An exposed leucine, just past two arginines on the same helix, marks this site on an OsmC family protein from Lapidilactobacillus. The binder is a nanobody, numbered sequentially along its chain rather than by an antibody scheme. All structures here are computed, and every outcome is judged from those models, not measured.

Target sequence: METLTFNQTANGLQNTQTETWTFKRGVGYAPVQALVSATAVCESYVYQEILTNSKINYTFEKTVVSYEREETGHVNPIKSMSVTFYLKGVPAEKQGLATRALRLVQANCPVSQSLNPNIQISETIIFDD

Starting nanobody: QVQLQESGGGLVQAGGSLRLSCAASGRTDDLVAMGWFRQAPGKEREFVAAVLLLLDRTYYADSVKGRFTISRDNAKNTVFLQMNSLKPEDTAVYYCAGDLSPHRLPSPEDVDYWGKGTQVTVSS

Co-folded model of the target and the binder:
Amino acid sequence: METLTFNQTANGLQNTQTETWTFKRGVGYAPVQALVSATAVCESYVYQEILTNSKINYTFEKTVVSYEREETGHVNPIKSMSVTFYLKGVPAEKQGLATRALRLVQANCPVSQSLNPNIQISETIIFDD
Amino acid sequence: QVQLQESGGGLVQAGGSLRLSCAASGRTDDLVAMGWFRQAPGKEREFVAAVLLLLDRTYYADSVKGRFTISRDNAKNTVFLQMNSLKPEDTAVYYCAGDLSPHRLPSPEDVDYWGKGTQVTVSS
């Protein structure tokens, strides 16, 4: 299992673990990490759109994505991704709706919709107050 | 807990129109999506249309695009399916679905709440 973290900044979601936009081994993104990063970030933006359109007050803190690869065979494609959104400032009475709204994320994310349907993607929220 | 009640089914000739209604009651403030599935005799229940309540977005199965329109009335917690240019192959029991979880293709297993269904019969 590998995990990537993207902090919300004024310049958008930023990876905490690489300093460069390159695919050079050991310097920037591995190709699998780039695919996982695109998925997690796309889902993060979709989720924020849903919250904003629903007039739910929030501060977006970060996204953490964990992924696993198939262990059998010779190619080892991505098996699953678990995307976790960290929010602050969501009123207690809105937290239930914010959680149910996660169900809308995959259908509205072009990146998630472009992936092999056998890849299991799940979304979770943490209210980090 | 949410209860769903369909209405508007019936018999219509091919080329005709029907409008289905689904009224939601109970804890409707927590709903994020509503939609329609249908089941013809001897076939699996299949997706027809959905509206995402939090995004004002609509989705349609390929077989009904351009002919069916899903809409809603927020004041009455009601969703409508306007079915135009009906074909005999549209004959089915139509089920209202609440809080469906659209992945790539909405599946009956992803639906939290079902209505009792309303029969639509399209004669040739």

That leucine is target Leu104, and the arginines are Arg100 and Arg103. At the start, the nanobody's CDR1 lies against target Arg100, while CDR2 covers target Leu104, Asn108 and a second helix bearing Glu49, Ile50 and Asn53. CDR3 runs from the arginines to target Pro117. Each design mutates the current lead, which is initially this starting nanobody.

### Design 1: L55S and H103F

With L55S in CDR2 and H103F in CDR3, predicted binding is reduced. Binder Leu55 rests against target Glu49, Ile50, Asn53 and Asn108, whereas binder His103 only grazes target Gln106 and Ala107. The variant has no reliable pose. Serine's small size may leave a gap, though the two mutations cannot be separated.

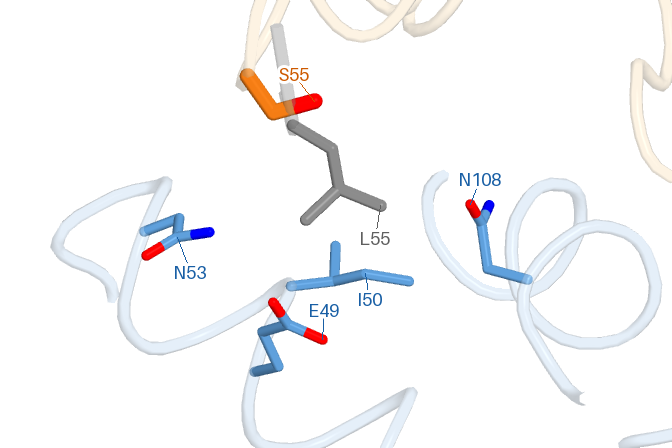
L55S, laid onto the earlier pose near target Glu49, Ile50, Asn53 and Asn108, with the old side chain gray, the new one orange and target residues blue. The close-ups each come from a single predicted structure, whose polar contacts are dashed; only those that persist from model to model count as bonds in the text.

### Design 2: V32L and L52S

Combining V32L in CDR1 with L52S in CDR2 ranks worse. Both original side chains touch target Leu104, and binder Val32 also meets target Arg100. Enlarging one and shrinking the other may spoil the fit around the leucine, but the model is too uncertain to show how.

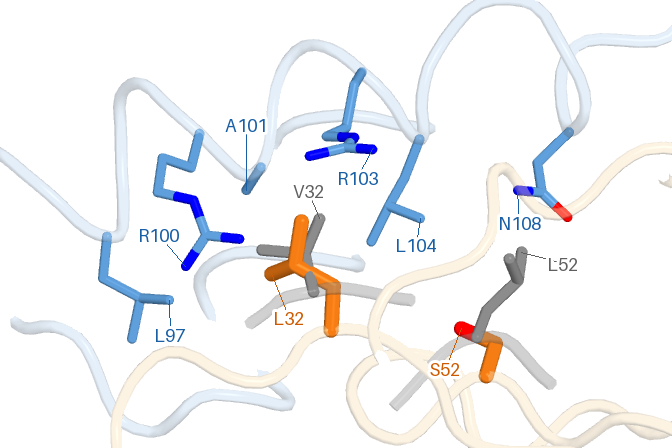
V32L and L52S near target Arg100, Arg103, Leu104 and Asn108.

### Design 3: L52D and R104L

L52D in CDR2 and R104L in CDR3 improve predicted binding. Binder Asp52 stays against target Leu104 and adds a hydrogen bond to target Asn108, whose amide suits a carboxylate partner. Binder Leu104 only brushes target Gln113, giving up the arginine's hydrogen bonds to the backbone of target Ser112, Gln113 and Leu115. Some contact with target Ala107 goes too. The new bond may outweigh these losses, although neither mutation is tested alone. This becomes the current lead.

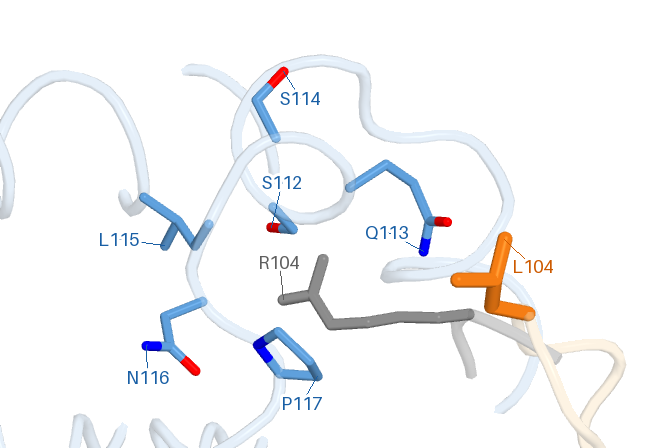
R104L beside target Ser112, Gln113, Leu115 and Pro117.

### Design 4: Y59F and P102L

The design with Y59F in CDR2 and P102L in CDR3 is predicted to bind far better. Binder Phe59 remains on target Ala107, losing the tyrosine's hydrogen bond to target Asn108. Binder Leu102 covers target Leu104 and Ala107 and forms main-chain hydrogen bonds with target Arg103 and Ala107. Unlike proline, leucine has a backbone NH to donate, which plausibly helps seat the loop. Binder Val32, Asp99 and Ser101 also gain contact with target Arg103, Asp99 through a salt bridge. Both mutations are carried forward.

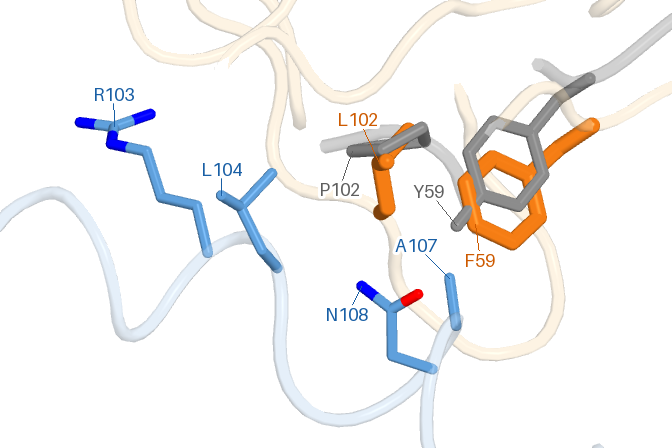
P102L and Y59F with target Arg103, Leu104, Ala107 and Asn108.

### Design 5: L54F and L105I

Predicted affinity is much lower with L54F in CDR2 and L105I in CDR3. Binder Leu54 nestles among target Ile50, Ala101 and Leu104, with a backbone hydrogen bond to target Asn53. Phenylalanine reaches target Ser54 and Leu97 but loses Ala101 and that bond. Binder Ile105 lets go of target Pro117, and CDR3 loses contacts with target Arg103 and Gln106. Either change of shape could be unseating the loops.

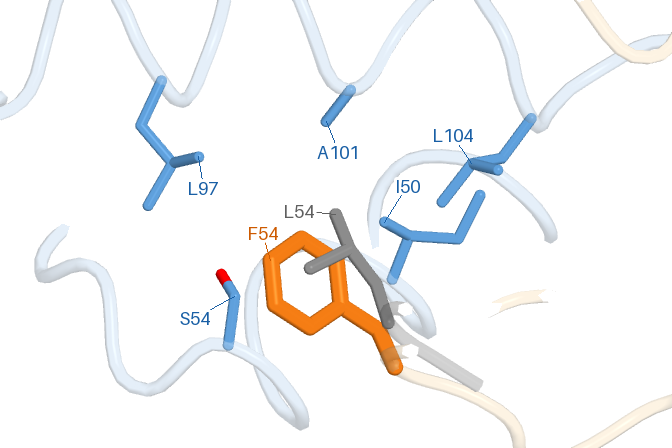
L54F among target Ile50, Ser54, Leu97, Ala101 and Leu104.

### Design 6: L55T and F59Y

L55T and F59Y, both in CDR2, rank far worse. No dependable pose emerges. Tyrosine at binder position 59 is compatible with earlier poses, so suspicion falls on threonine, which may be too short to cover target Glu49, Ile50 and Asn53 as leucine does.

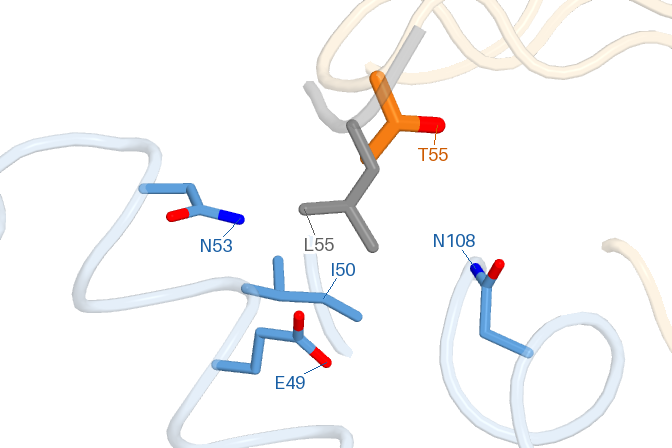
L55T near target Glu49, Ile50, Asn53 and Asn108.

### Design 7: D30S, A33S, L102T and L104R

D30S and A33S in CDR1, with L102T and L104R in CDR3, sharply reduce predicted binding. Binder Ser30 loses the salt bridge to target Arg100, and binder position 33 remains marginal. Binder Thr102 keeps the main-chain bonds but no longer covers target Leu104 and Ala107, and the salt bridge from binder Asp99 to target Arg103 disappears. Binder Arg104 bonds to the backbone of target Ser112, Leu115, Asn116 and Ile119, but gives up the bond to target Gln106. Its new bonds apparently cannot offset the combined losses.

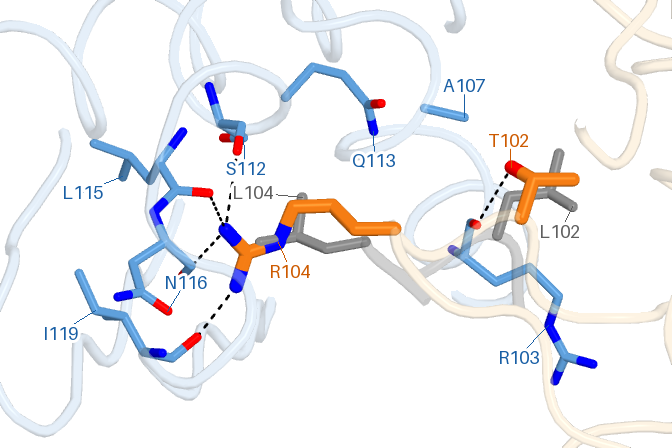
L104R and L102T with target Arg103, Ala107, Ser112, Leu115, Asn116 and Ile119.

### Design 8: D30E, L54K, S101R and L104R

This design combines D30E, L54K, S101R and L104R, and it ranks worse. Binder Glu30 fails to keep the salt bridge to target Arg100, and binder Lys54 loses target Ala101 and the bond to target Asn53. In CDR3, binder Arg101 replaces a hydrogen bond to target Arg103 with a close, probably repulsive, positive charge. Binder Arg104 again bonds to the target backbone, again without an overall gain.

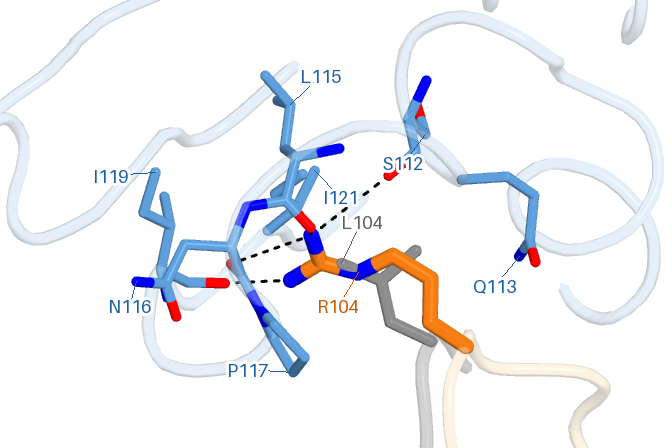
L104R near target Ser112, Leu115, Asn116, Pro117 and Ile119.

### Design 9: R57L and S101Y

With R57L in CDR2 and S101Y in CDR3, the nanobody is predicted to bind far worse. Binder Arg57 forms a salt bridge with target Glu49 and a hydrogen bond with target Asn108, and leucine can make neither. Binder Tyr101 touches target Arg103 without serine's hydrogen bond. Binder Leu54 also slips from target Ile50, Asn53 and Ala101, suggesting that the arginine helps hold CDR2 in place.

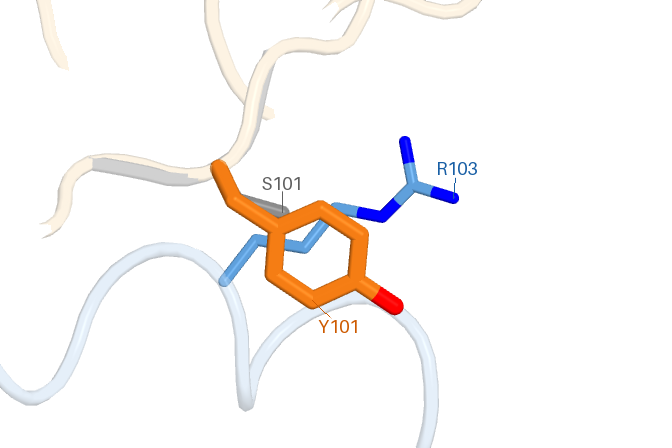
S101Y beside target Arg103.

### Design 10: A33I, L54W, F59M and L104M

A33I, L54W, F59M and L104M together lower predicted affinity greatly. The mutations span all three CDRs, and the model cannot place the variant with confidence. Binder Ile33 and Trp54 both add bulk near target Leu104, so crowding is one possible cause. The methionines also replace binder side chains that rest on target Ala107 and around target Pro117.

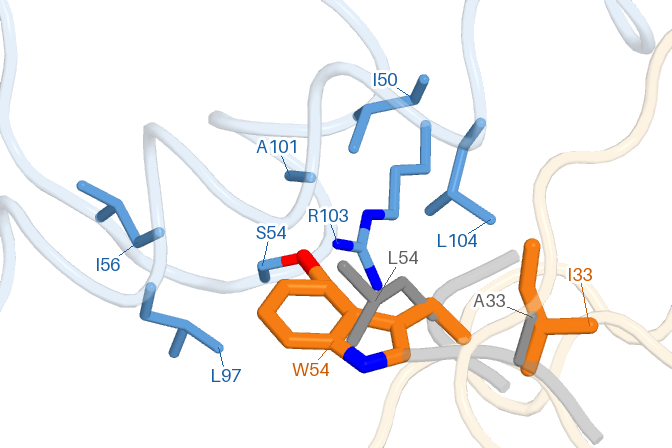
L54W and A33I near target Ile50, Leu97, Ala101 and Leu104.

### Design 11: D30E, D52N, D99Q and S101N

The set D30E, D52N, D99Q and S101N ranks far worse. In the current lead, these binder positions make polar contacts with target Arg100, Arg103 and Asn108. The variant's pose is unreliable. It removes negative charge facing a positive patch, which may matter, but no single mutation can be blamed.

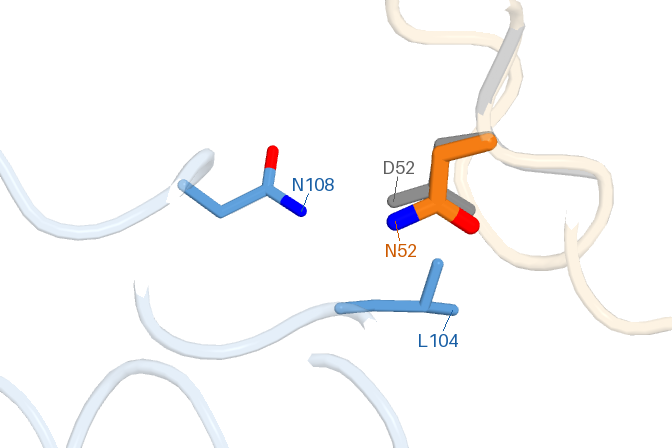
D52N, laid onto the earlier pose, with target Leu104 and Asn108.

### Design 12: L55Y and L102R

Predicted binding is much reduced by L55Y and L102R. No convincing complex forms in the model. Tyrosine may be too large for binder Leu55's place beside target Ile50, while binder Arg102 would bring charge to the nonpolar surface of target Leu104 and Ala107, close to target Arg103.

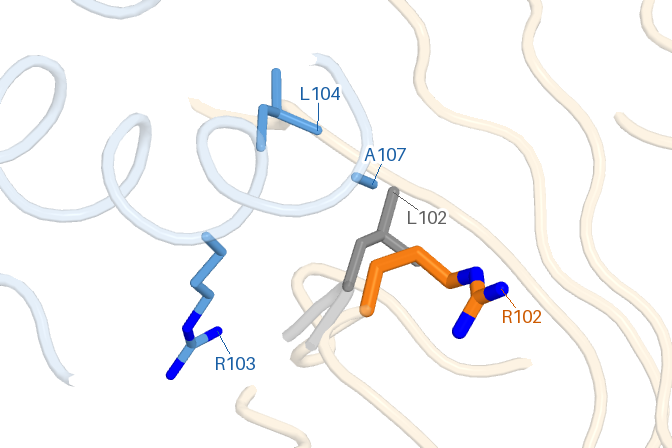
L102R near target Arg103, Leu104 and Ala107.

### Design 13: D29G and A33P

D29G and A33P, both in CDR1, rank far worse. Binder Asp29 and Ala33 only skim target Arg100 and Leu104, respectively, so contacts do not explain why the pose becomes uncertain. Flexible glycine and rigid proline may instead alter the loop's shape.

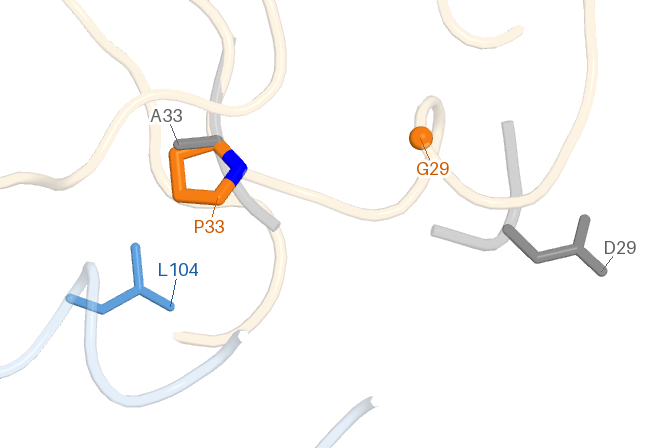
D29G and A33P, laid onto the earlier pose, with target Leu104.

### Design 14: L55V and D99N

Pairing L55V with D99N gives much lower predicted affinity. There is no trustworthy pose to inspect. Valine at binder position 55 is still hydrophobic but has less reach toward target Ile50, and asparagine at binder position 99 cannot form a salt bridge with target Arg103. Either could contribute.

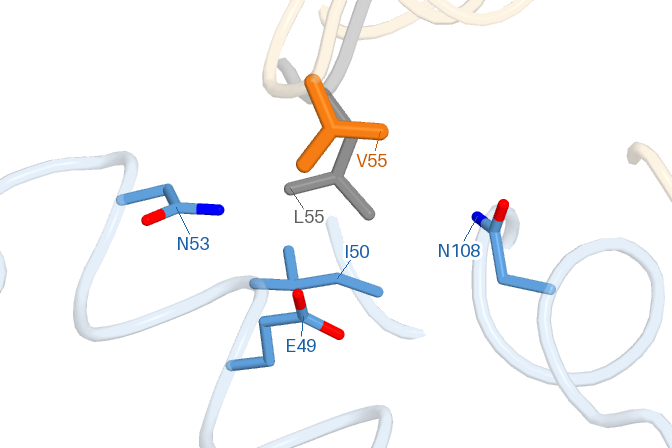
L55V near target Glu49, Ile50, Asn53 and Asn108.

### Design 15: D30S, S101G, H103Y and L105R

D30S in CDR1, with S101G, H103Y and L105R in CDR3, is predicted to bind better. Binder Tyr103 keeps histidine's contact with target Gln106 and extends onto target Arg103, a good partner for an aromatic ring. Binder Arg105 stays on target Pro117 and adds a hydrogen bond to target Asn118.

These gains seem to outweigh several losses. Binder Ser30 keeps only its backbone bond to target Arg100, binder Gly101 scarcely meets target Arg103, and binder Leu54 leaves target Ala101. Binder Asp99 also loses its salt bridge, so that bridge looks dispensable here. All four mutations enter the current lead.

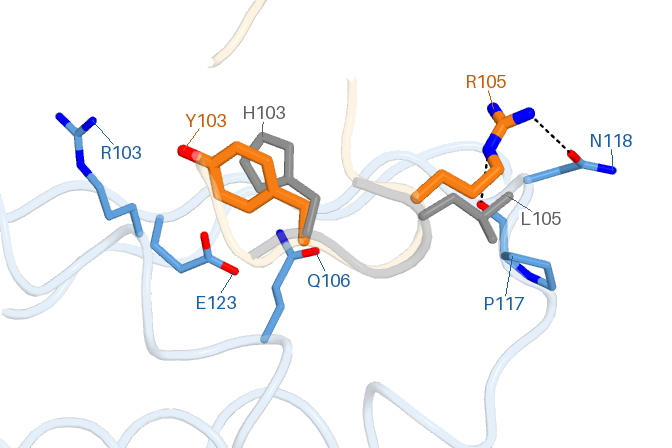
H103Y and L105R with target Arg103, Gln106, Pro117 and Asn118.

### Design 16: L55K and F59A

L55K and F59A in CDR2 reduce predicted binding severely. Binder Lys55 could in principle pair with target Glu49, yet the model finds no secure pose. Lysine lacks leucine's branched nonpolar tip, and alanine removes the ring that covers target Ala107, so both may weaken the packing.

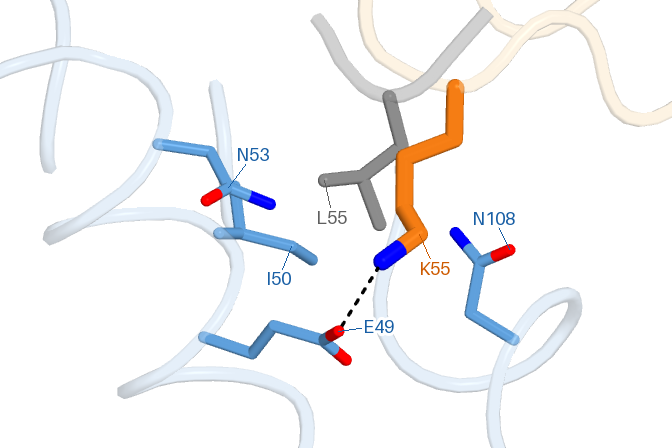
L55K near target Glu49, Ile50, Asn53 and Asn108.

### Design 17: L55V, F59Y, L102T and R105Q

The combination of L55V, F59Y, L102T and R105Q ranks far worse. Its pose is unresolved. The first three mutations each appear in earlier designs that rank poorly, and R105Q shortens the binder side chain that reaches target Asn118. Losing leucine at both binder positions 55 and 102 is a plausible cause.

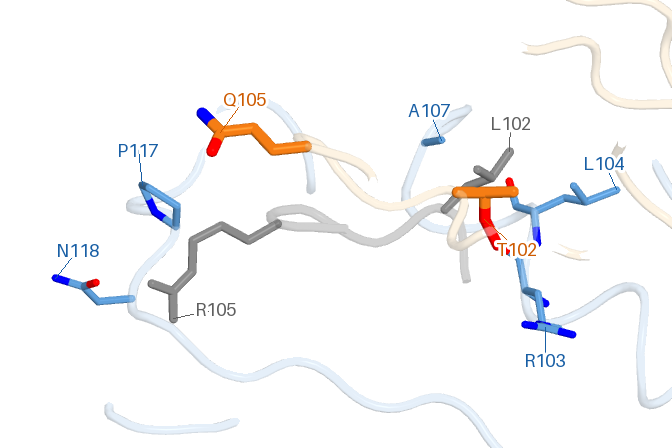
L102T and R105Q near target Arg103, Leu104, Ala107, Pro117 and Asn118.

### What this target wants from a binder

Design 15 is the best overall, with a confidently modelled interface and far better predicted binding than the start. It carries D30S, L52D, Y59F, S101G, P102L, H103Y, R104L and L105R.

Final nanobody: QVQLQESGGGLVQAGGSLRLSCAASGRTDSLVAMGWFRQAPGKEREFVAAVDLLLDRTFYADSVKGRFTISRDNAKNTVFLQMNSLKPEDTAVYYCAGDLGLYLRPSPEDVDYWGKGTQVTVSS

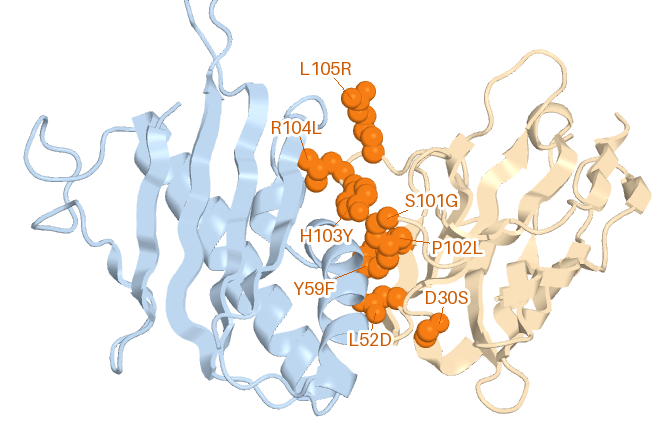
The whole final complex, with the target pale blue, the binder pale orange and side chains that differ from the start as orange spheres.

The mutations always come in groups, so preferences at single positions are inferences. The predictions favor moderately sized nonpolar side chains around target Ile50, Leu104 and Ala107: binder Val32, Leu54, Leu55 and Leu102, joined by the ring of Phe59. Binder Leu102 also supplies main-chain hydrogen bonds. Every design that replaces binder Leu55 loses a reliable pose, and every one that replaces binder Leu54 ranks worse.

Around this core, the predictions favor well-placed polar partners. Binder Asp52 and Arg57 meet target Asn108, and Arg57 also pairs with target Glu49. Target Arg103 takes the ring of binder Tyr103, the backbone of binder Asp99 and the charge of binder Asp112. Near target Pro117, the favored binder residues are Leu104 and Arg105, the latter bonding to target Asn118.

The models argue against resizing the core leucines, placing positive charge beside target Arg103, or putting glycine and proline together into CDR1. They also caution against choosing a residue for its hydrogen bonds alone: arginine at binder position 104 bonds extensively to the target, yet the best-ranked designs carry leucine there.